# A helical minibinder against an ArsR/SmtB family transcription factor

The starting design, an 88-residue minibinder, lay with both of its helices against an ArsR/SmtB family transcription factor from Paracoccaceae.

Target sequence: MSHQHDTVFRSLSDPTRRAIFERLCLDGAQNVLALTEHAGISQPAVSKHLAVLKQAGLVSGRQEGRQTRYVANVEALAPLVDWTRTMSRFWDAKLDDLDDLLKRMDQ

Starting design: MNKEKIEKIKKRLRTIKEQFQLLIFILSLLISSISSSSSSDDDDDDDDTTTTTFSDTASAYTIAERDMNRLDKIEDKAAKIEAKKEKQ

Predicted starting complex, target first:
Amino acid sequence: MSHQHDTVFRSLSDPTRRAIFERLCLDGAQNVLALTEHAGISQPAVSKHLAVLKQAGLVSGRQEGRQTRYVANVEALAPLVDWTRTMSRFWDAKLDDLDDLLKRMDQ
Amino acid sequence: MNKEKIEKIKKRLRTIKEQFQLLIFILSLLISSISSSSSSDDDDDDDDTTTTTFSDTASAYTIAERDMNRLDKIEDKAAKIEAKKEKQ
């Protein structure tokens, strides 16, 4: 449970990898060639990002002839919902601490 | 000391903000996916699992957005304190 949210955050922390995943979520299944045409990076680099996403469980690959067609597994994001709600109190305390620290520095 | 301390706070705020920005992005993808995959059944009162997942996602998004707004206000305070100290 807790390390799945960490895996998702690490996998989507790279802006290029995040854009590839977003495109799969919004535009549906794509092969590497189609993803490369809008990525602004080389096809081997796109393939490397897809491998990271696949290992994280965020995408699946399906062989179609000589090409692999990638699909986003958005259900893999669902554990973040519960995590966010559980962590709310912790974040509130963190922000309170920072606000208090700044208040003391302004004196 | 105050200059060094403010820089550490600003760095910490930037890191937290990046995490919230990523979290809000992820939750918005989930909301879009749930909304686009299908409309709810007309028997919403018995489909708690699907309704709870969407409602829980929207609630989580609201929490993250609220905390992002708080963080923006704290960043503004830090910038004002830094500017005030530089004029002294």

The binder's first helix set Leu22, Ile26 and Leu29 against a largely nonpolar target surface that included Phe9, Leu12, Phe21 and Leu77. Its second helix followed the target from Val81 to Asp106, mixing hydrophobic packing with salt bridges.

Every structure and binding outcome described here was computed, not measured. In each trial, a script made replacements in the parent, meaning the best design so far.

## Along the two binder helices

The first trial combined L29Y+K85R. Binder Leu29 had rested on the target's Phe21, Glu22 and Cys25, while Lys85 hydrogen-bonded to the backbone of target Met105. Predicted affinity decreased sharply. Tyr29 shifted toward target Val74, Arg85 only grazed Met105, and binder Leu23 and Ile26 lost target Phe9. The bulky ring may have displaced the helix, although the lost hydrogen bond could also have mattered.

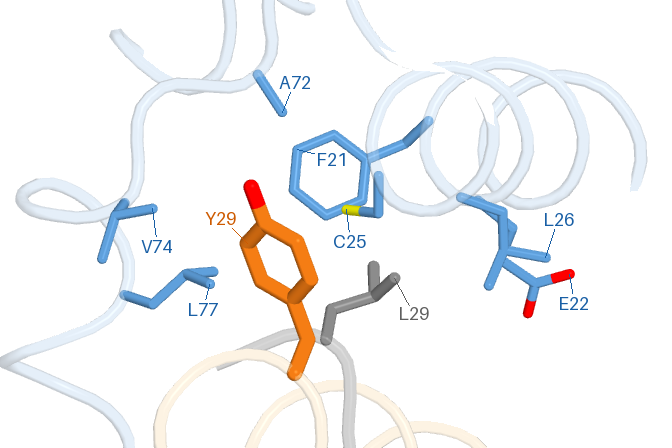
L29Y beside target Phe21, Glu22, Cys25 and Val74, with the old side chain gray, the new one orange and target residues blue. Only one of the repeated predictions is pictured each time, with dashes for its possible hydrogen bonds; the discussion ignores those that don't recur across predictions.

I74L altered a binder residue lying against target Leu95 and Asp99. The variant was a better predicted binder and became the parent. Leu74 kept those neighbors and also reached target Leu102. Leucine branches farther from the backbone than isoleucine and favors helices, which probably suited this hydrophobic stretch.

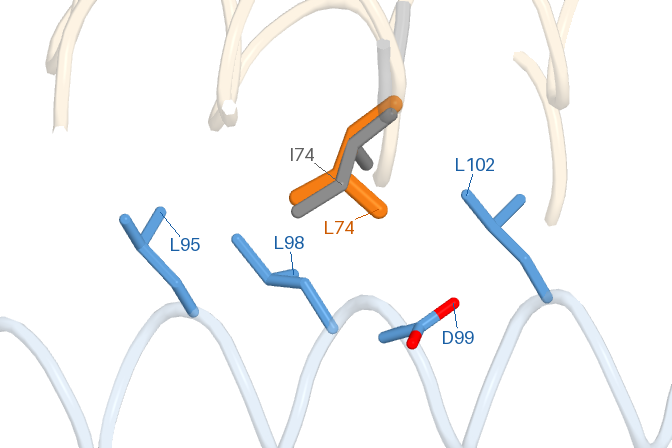
I74L among target Leu95, Leu98, Asp99 and Leu102.

Next came L13A+R70K. Binder Leu13 had brushed target Leu98, and Arg70 had lain over target Leu95, forming salt bridges to Asp92 and Asp96. By the model, this design was much less likely to bind. Ala13 had no stable target contact, and Lys70 lost Asp96. Lysine's compact charged tip may span carboxylates less well than arginine's broad one, but shrinking Leu13 could also have loosened the binder's core.

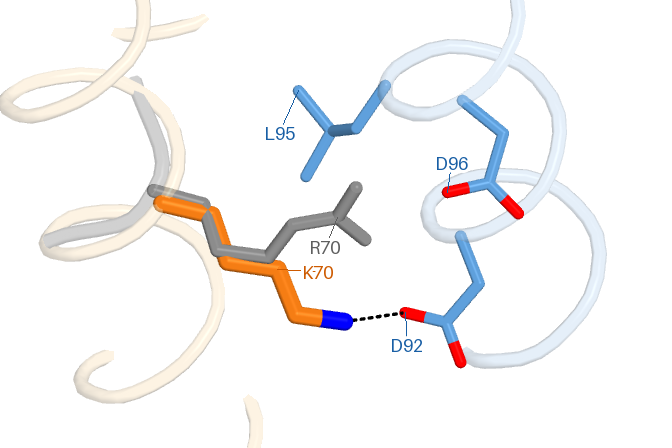
R70K near target Asp92, Leu95 and Asp96.

In I16Y+L27E, binder Ile16 had been at the fringe of target Leu98, and Leu27 against target Val81. The pair was predicted to impair binding severely. Tyr16 met target Lys94 and Leu98, and Glu27 hydrogen-bonded to target Thr84, but binder Thr57 and Ala60 came away from Val81. A carboxylate beside this nonpolar patch was a plausible cause, though not separable from the tyrosine.

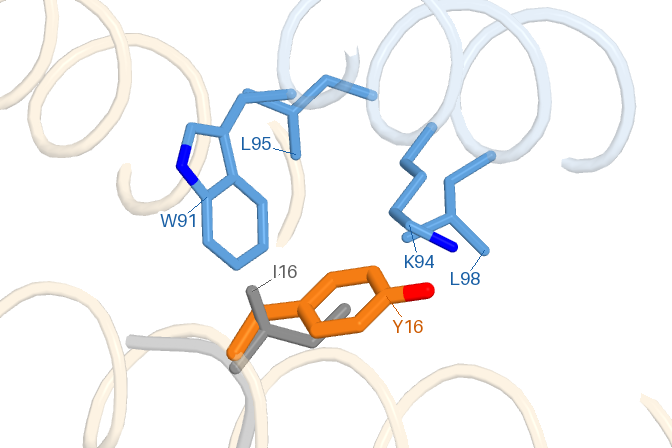
I16Y near target Trp91, Lys94, Leu95 and Leu98.

## The Leu77 patch and the target's long acidic stretch

L30Y+D67P changed binder Leu30, which touched target Leu77 and Ala78, and Asp67, which sat on target Leu95 near the like-charged Asp92. Predicted affinity was essentially unchanged, and the parent stayed. Tyr30 additionally covered target Val74 and Val81, while Pro67 met target Trp91. Broader packing and relief of repulsion may have been offset by proline's strain on a helix.

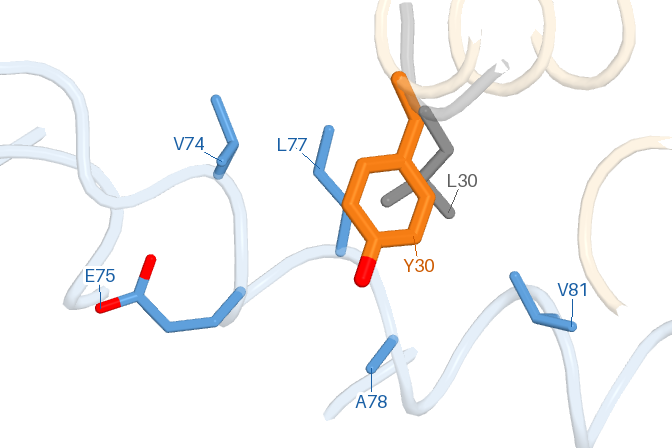
L30Y over target Val74, Leu77, Ala78 and Val81.

I81V shortened a binder side chain contacting target Leu102 and Asp106. The variant was about as likely to bind, by the model, and was not kept. Val81 of the binder traded Leu102 for target Met105, apparently an even exchange.

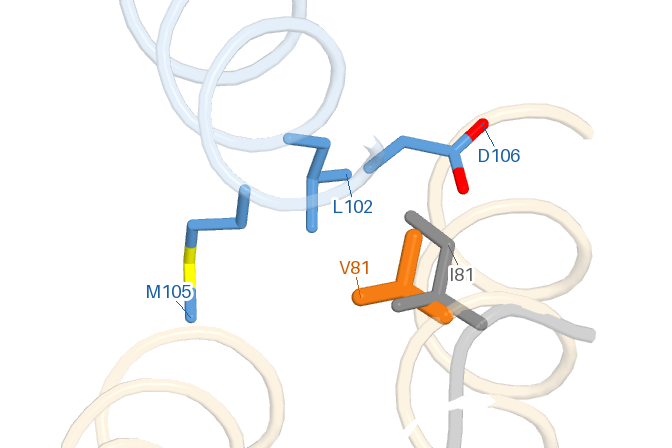
I81V beside target Leu102, Met105 and Asp106.

K5A+L30E removed binder Lys5, which leaned on target Met105, and Leu30, which covered target Leu77 and Ala78. The result was a far poorer predicted binder. Ala5 scarcely reached Met105, Glu30 kept only Leu77, and binder Ala60 lost target Val81. Burying a charge is costly, which could explain why this patch accepted tyrosine more readily, but the shortened Lys5 may have contributed.

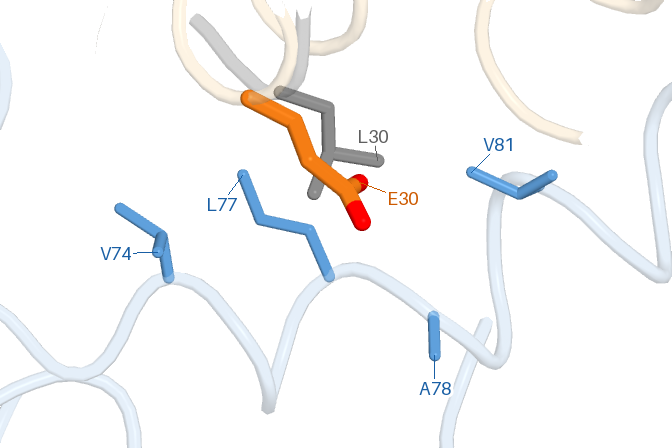
L30E facing target Val74, Leu77, Ala78 and Val81.

T52K+R70S replaced binder Thr52, a neighbor of target Val81, and Arg70, which paired with target Asp92 and Asp96. Predicted affinity fell steeply. The model could not place this variant reliably, so its contacts were unknown. Serine cannot form salt bridges, and both designs lacking Arg70 fared badly, although each carried another replacement.

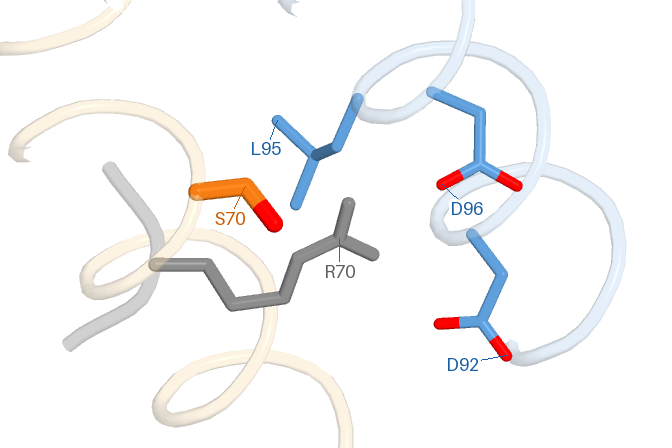
R70S near target Asp92, Leu95 and Asp96, with the variant laid onto the parent's pose.

## Around target Val81, Leu102 and Val74

A60V enlarged a small binder residue facing target Val81 and Thr84. It had no appreciable effect on predicted binding and was set aside. Val60 added target Arg85, while first-helix contacts with target Arg18, Trp83 and Leu98 slipped. There seemed to be room for a little more bulk, without net benefit.

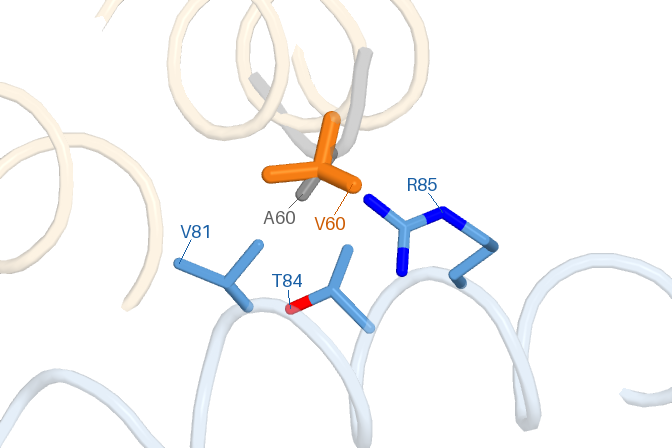
A60V against target Val81, Thr84 and Arg85.

A78Y put an aromatic ring where binder Ala78 met target Leu102. This was predicted to impair binding. Tyr78 found no new partner, while binder Lys5 lost target Met105 and Ile9 lost Leu102. The ring probably crowded the place where both helices converged on the target.

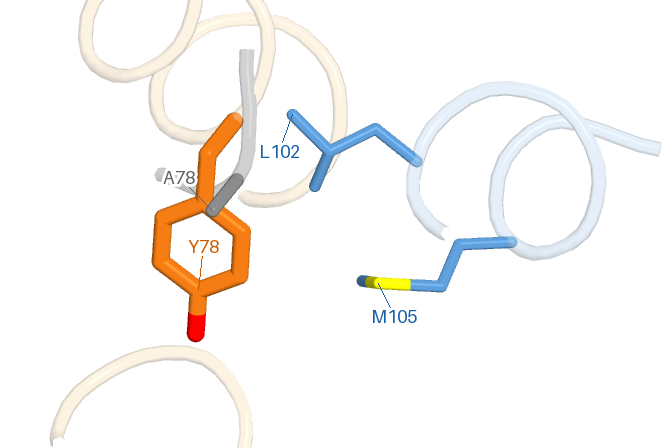
A78Y beside target Leu102 and Met105.

With D56T, the binder gave up the aspartate that formed a salt bridge to target Arg85. Predicted affinity held roughly level, so the parent remained. Thr56 made only glancing contact with target Val81 and Arg85. The bridge evidently contributed little, as is common for ion pairs exposed to water.

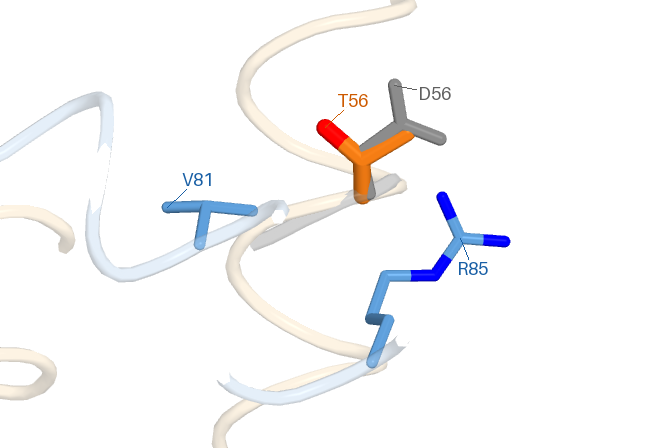
D56T near target Val81 and Arg85.

S33A took the hydroxyl from a binder serine lightly touching target Val74. The design was neither a better nor a poorer predicted binder and was not adopted. Ala33 settled against Val74, but this small nonpolar contact was presumably too minor to matter.

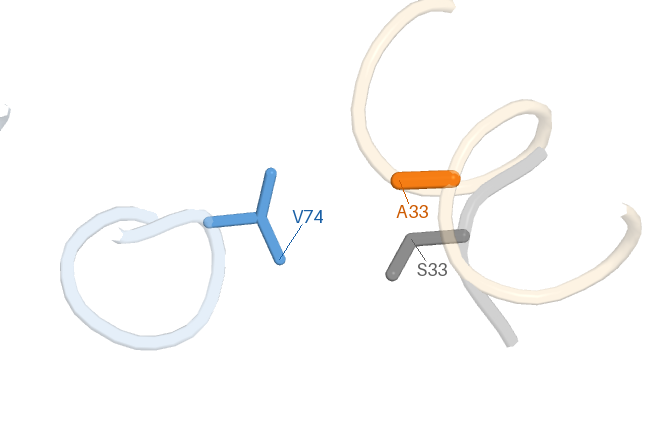
S33A next to target Val74.

## Around target Trp91 and the interface rim

I9T+Q19M changed binder Ile9, which lay on target Leu101 and Leu102, and Gln19, which just reached target Phe9. The pair was predicted to improve binding and became the new parent. Thr9 kept only Leu102, whereas Met19 nestled among target Phe9, Trp83 and Trp91. Binder Ile16 gained Trp91, while Leu23 lost both tryptophans. Flexible, nonpolar methionine suits aromatic surroundings and offered the likelier explanation, but neither replacement was tested alone.

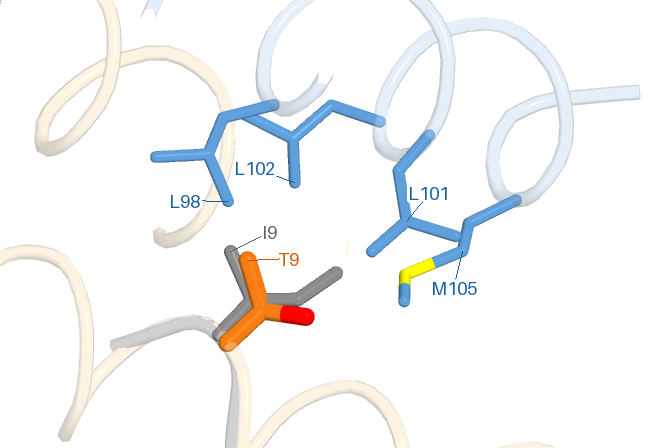
I9T near target Leu98, Leu101, Leu102 and Met105.

S32E+D67H involved binder Ser32, which had no persistent target contact, and Asp67, still beside target Asp92 and Leu95. Predicted affinity hardly moved, and the pair was dropped. Glu32 skimmed target Leu26. His67 hydrogen-bonded to target Asp92 and the Ser88 backbone and touched Trp91, but binder Ile16 lost Trp91 and Met19 lost target Trp83. Gains and losses may have canceled.

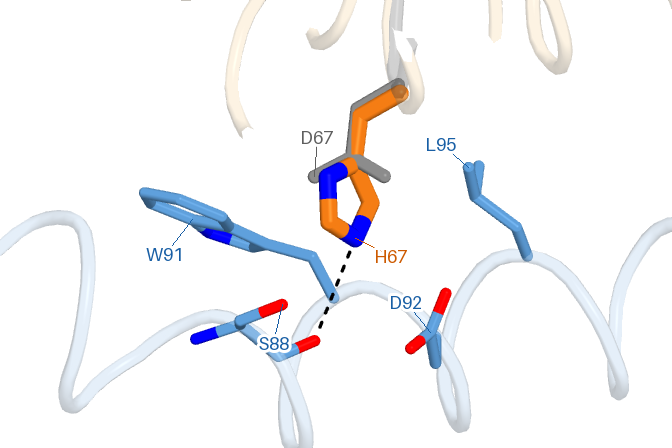
D67H among target Ser88, Trp91, Asp92 and Leu95.

S32R+A60F changed the same free serine along with binder Ala60, now against target Val81, Thr84 and Arg85. By the model, the variant was far less likely to bind. Arg32 formed a salt bridge with target Glu22, but Phe60 retained only Arg85, and binder Leu23 and Ile26 lost target Phe9. Phenylalanine was probably too large for a space that had accepted valine, although a role for Arg32 could not be excluded.

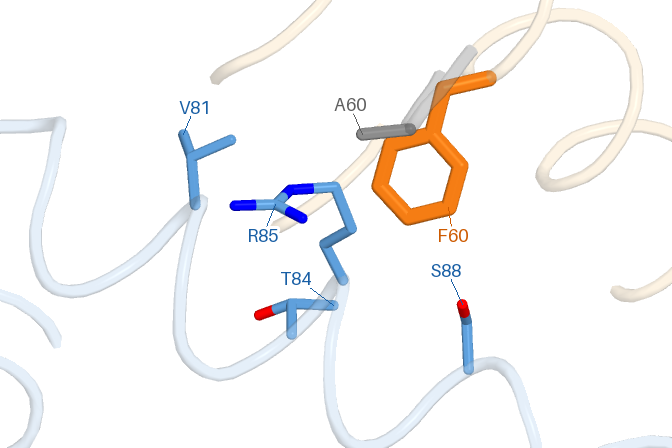
A60F facing target Val81, Thr84, Arg85 and Ser88.

D67H was then tried alone, again removing the binder aspartate near target Asp92 and Leu95. It left predicted binding about the same and was not retained. His67 formed the same hydrogen bonds as before, and the same Ile16 and Met19 contacts disappeared. That rearrangement therefore appeared to come from the histidine, and relieving the repulsion brought no net gain.

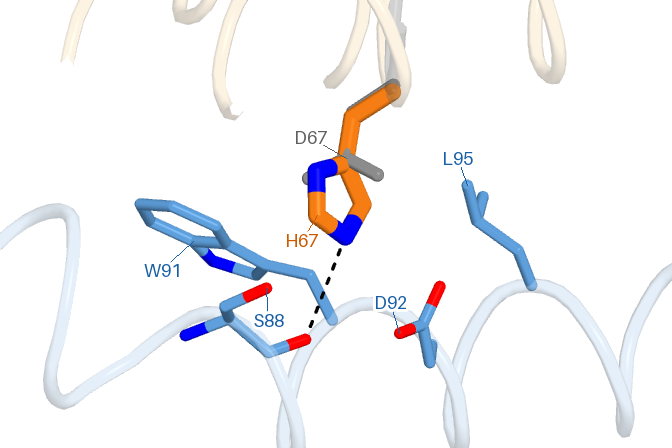
D67H on its own, near target Ser88, Trp91, Asp92 and Leu95.

## The interface as a whole

The best design carried I9T+Q19M+I74L. It was a far better predicted binder than the start, with a confidently modelled interface.

Final design: MNKEKIEKTKKRLRTIKEMFQLLIFILSLLISSISSSSSSDDDDDDDDTTTTTFSDTASAYTIAERDMNRLDKLEDKAAKIEAKKEKQ

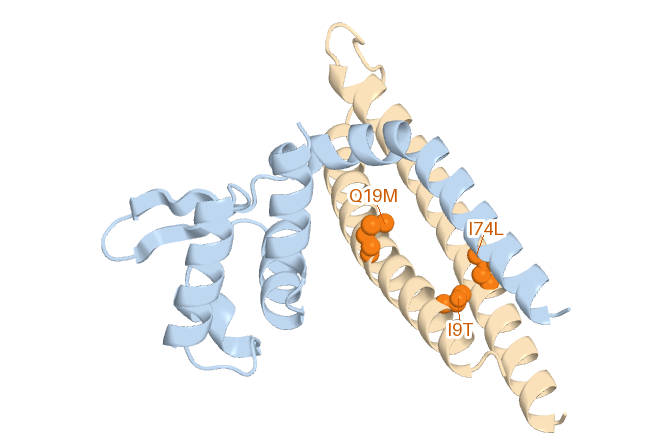
The final complex, with the target pale blue, the binder pale orange and side chains differing from the start as orange spheres.

The predictions favored closely fitting nonpolar side chains on both binder helices. Leu22, Leu23, Ile26, Leu27, Leu29 and Leu30 covered the target surface around Phe9, Leu12, Phe21, Leu77 and Val81. Methionine at binder position 19, introduced alongside Thr9, filled the target's aromatic cluster of Phe9, Trp83 and Trp91. The clearest single preference was leucine at position 74, spanning target Leu95 to Leu102.

The predictions also favored small residues at binder positions 60 and 78 and, less certainly, arginine at 70 facing target Asp92 and Asp96. Positions 33, 56, 67 and 81 tolerated the replacements tried. The choices to avoid were an aromatic ring at 78 and, judging only from paired replacements, rings at 16, 29 or 60 and glutamate at 27 or 30. Several of the poorest predicted binders gained a local contact while losing packing on target Phe9 or Val81, so the model appeared to favor additions that left that packing intact.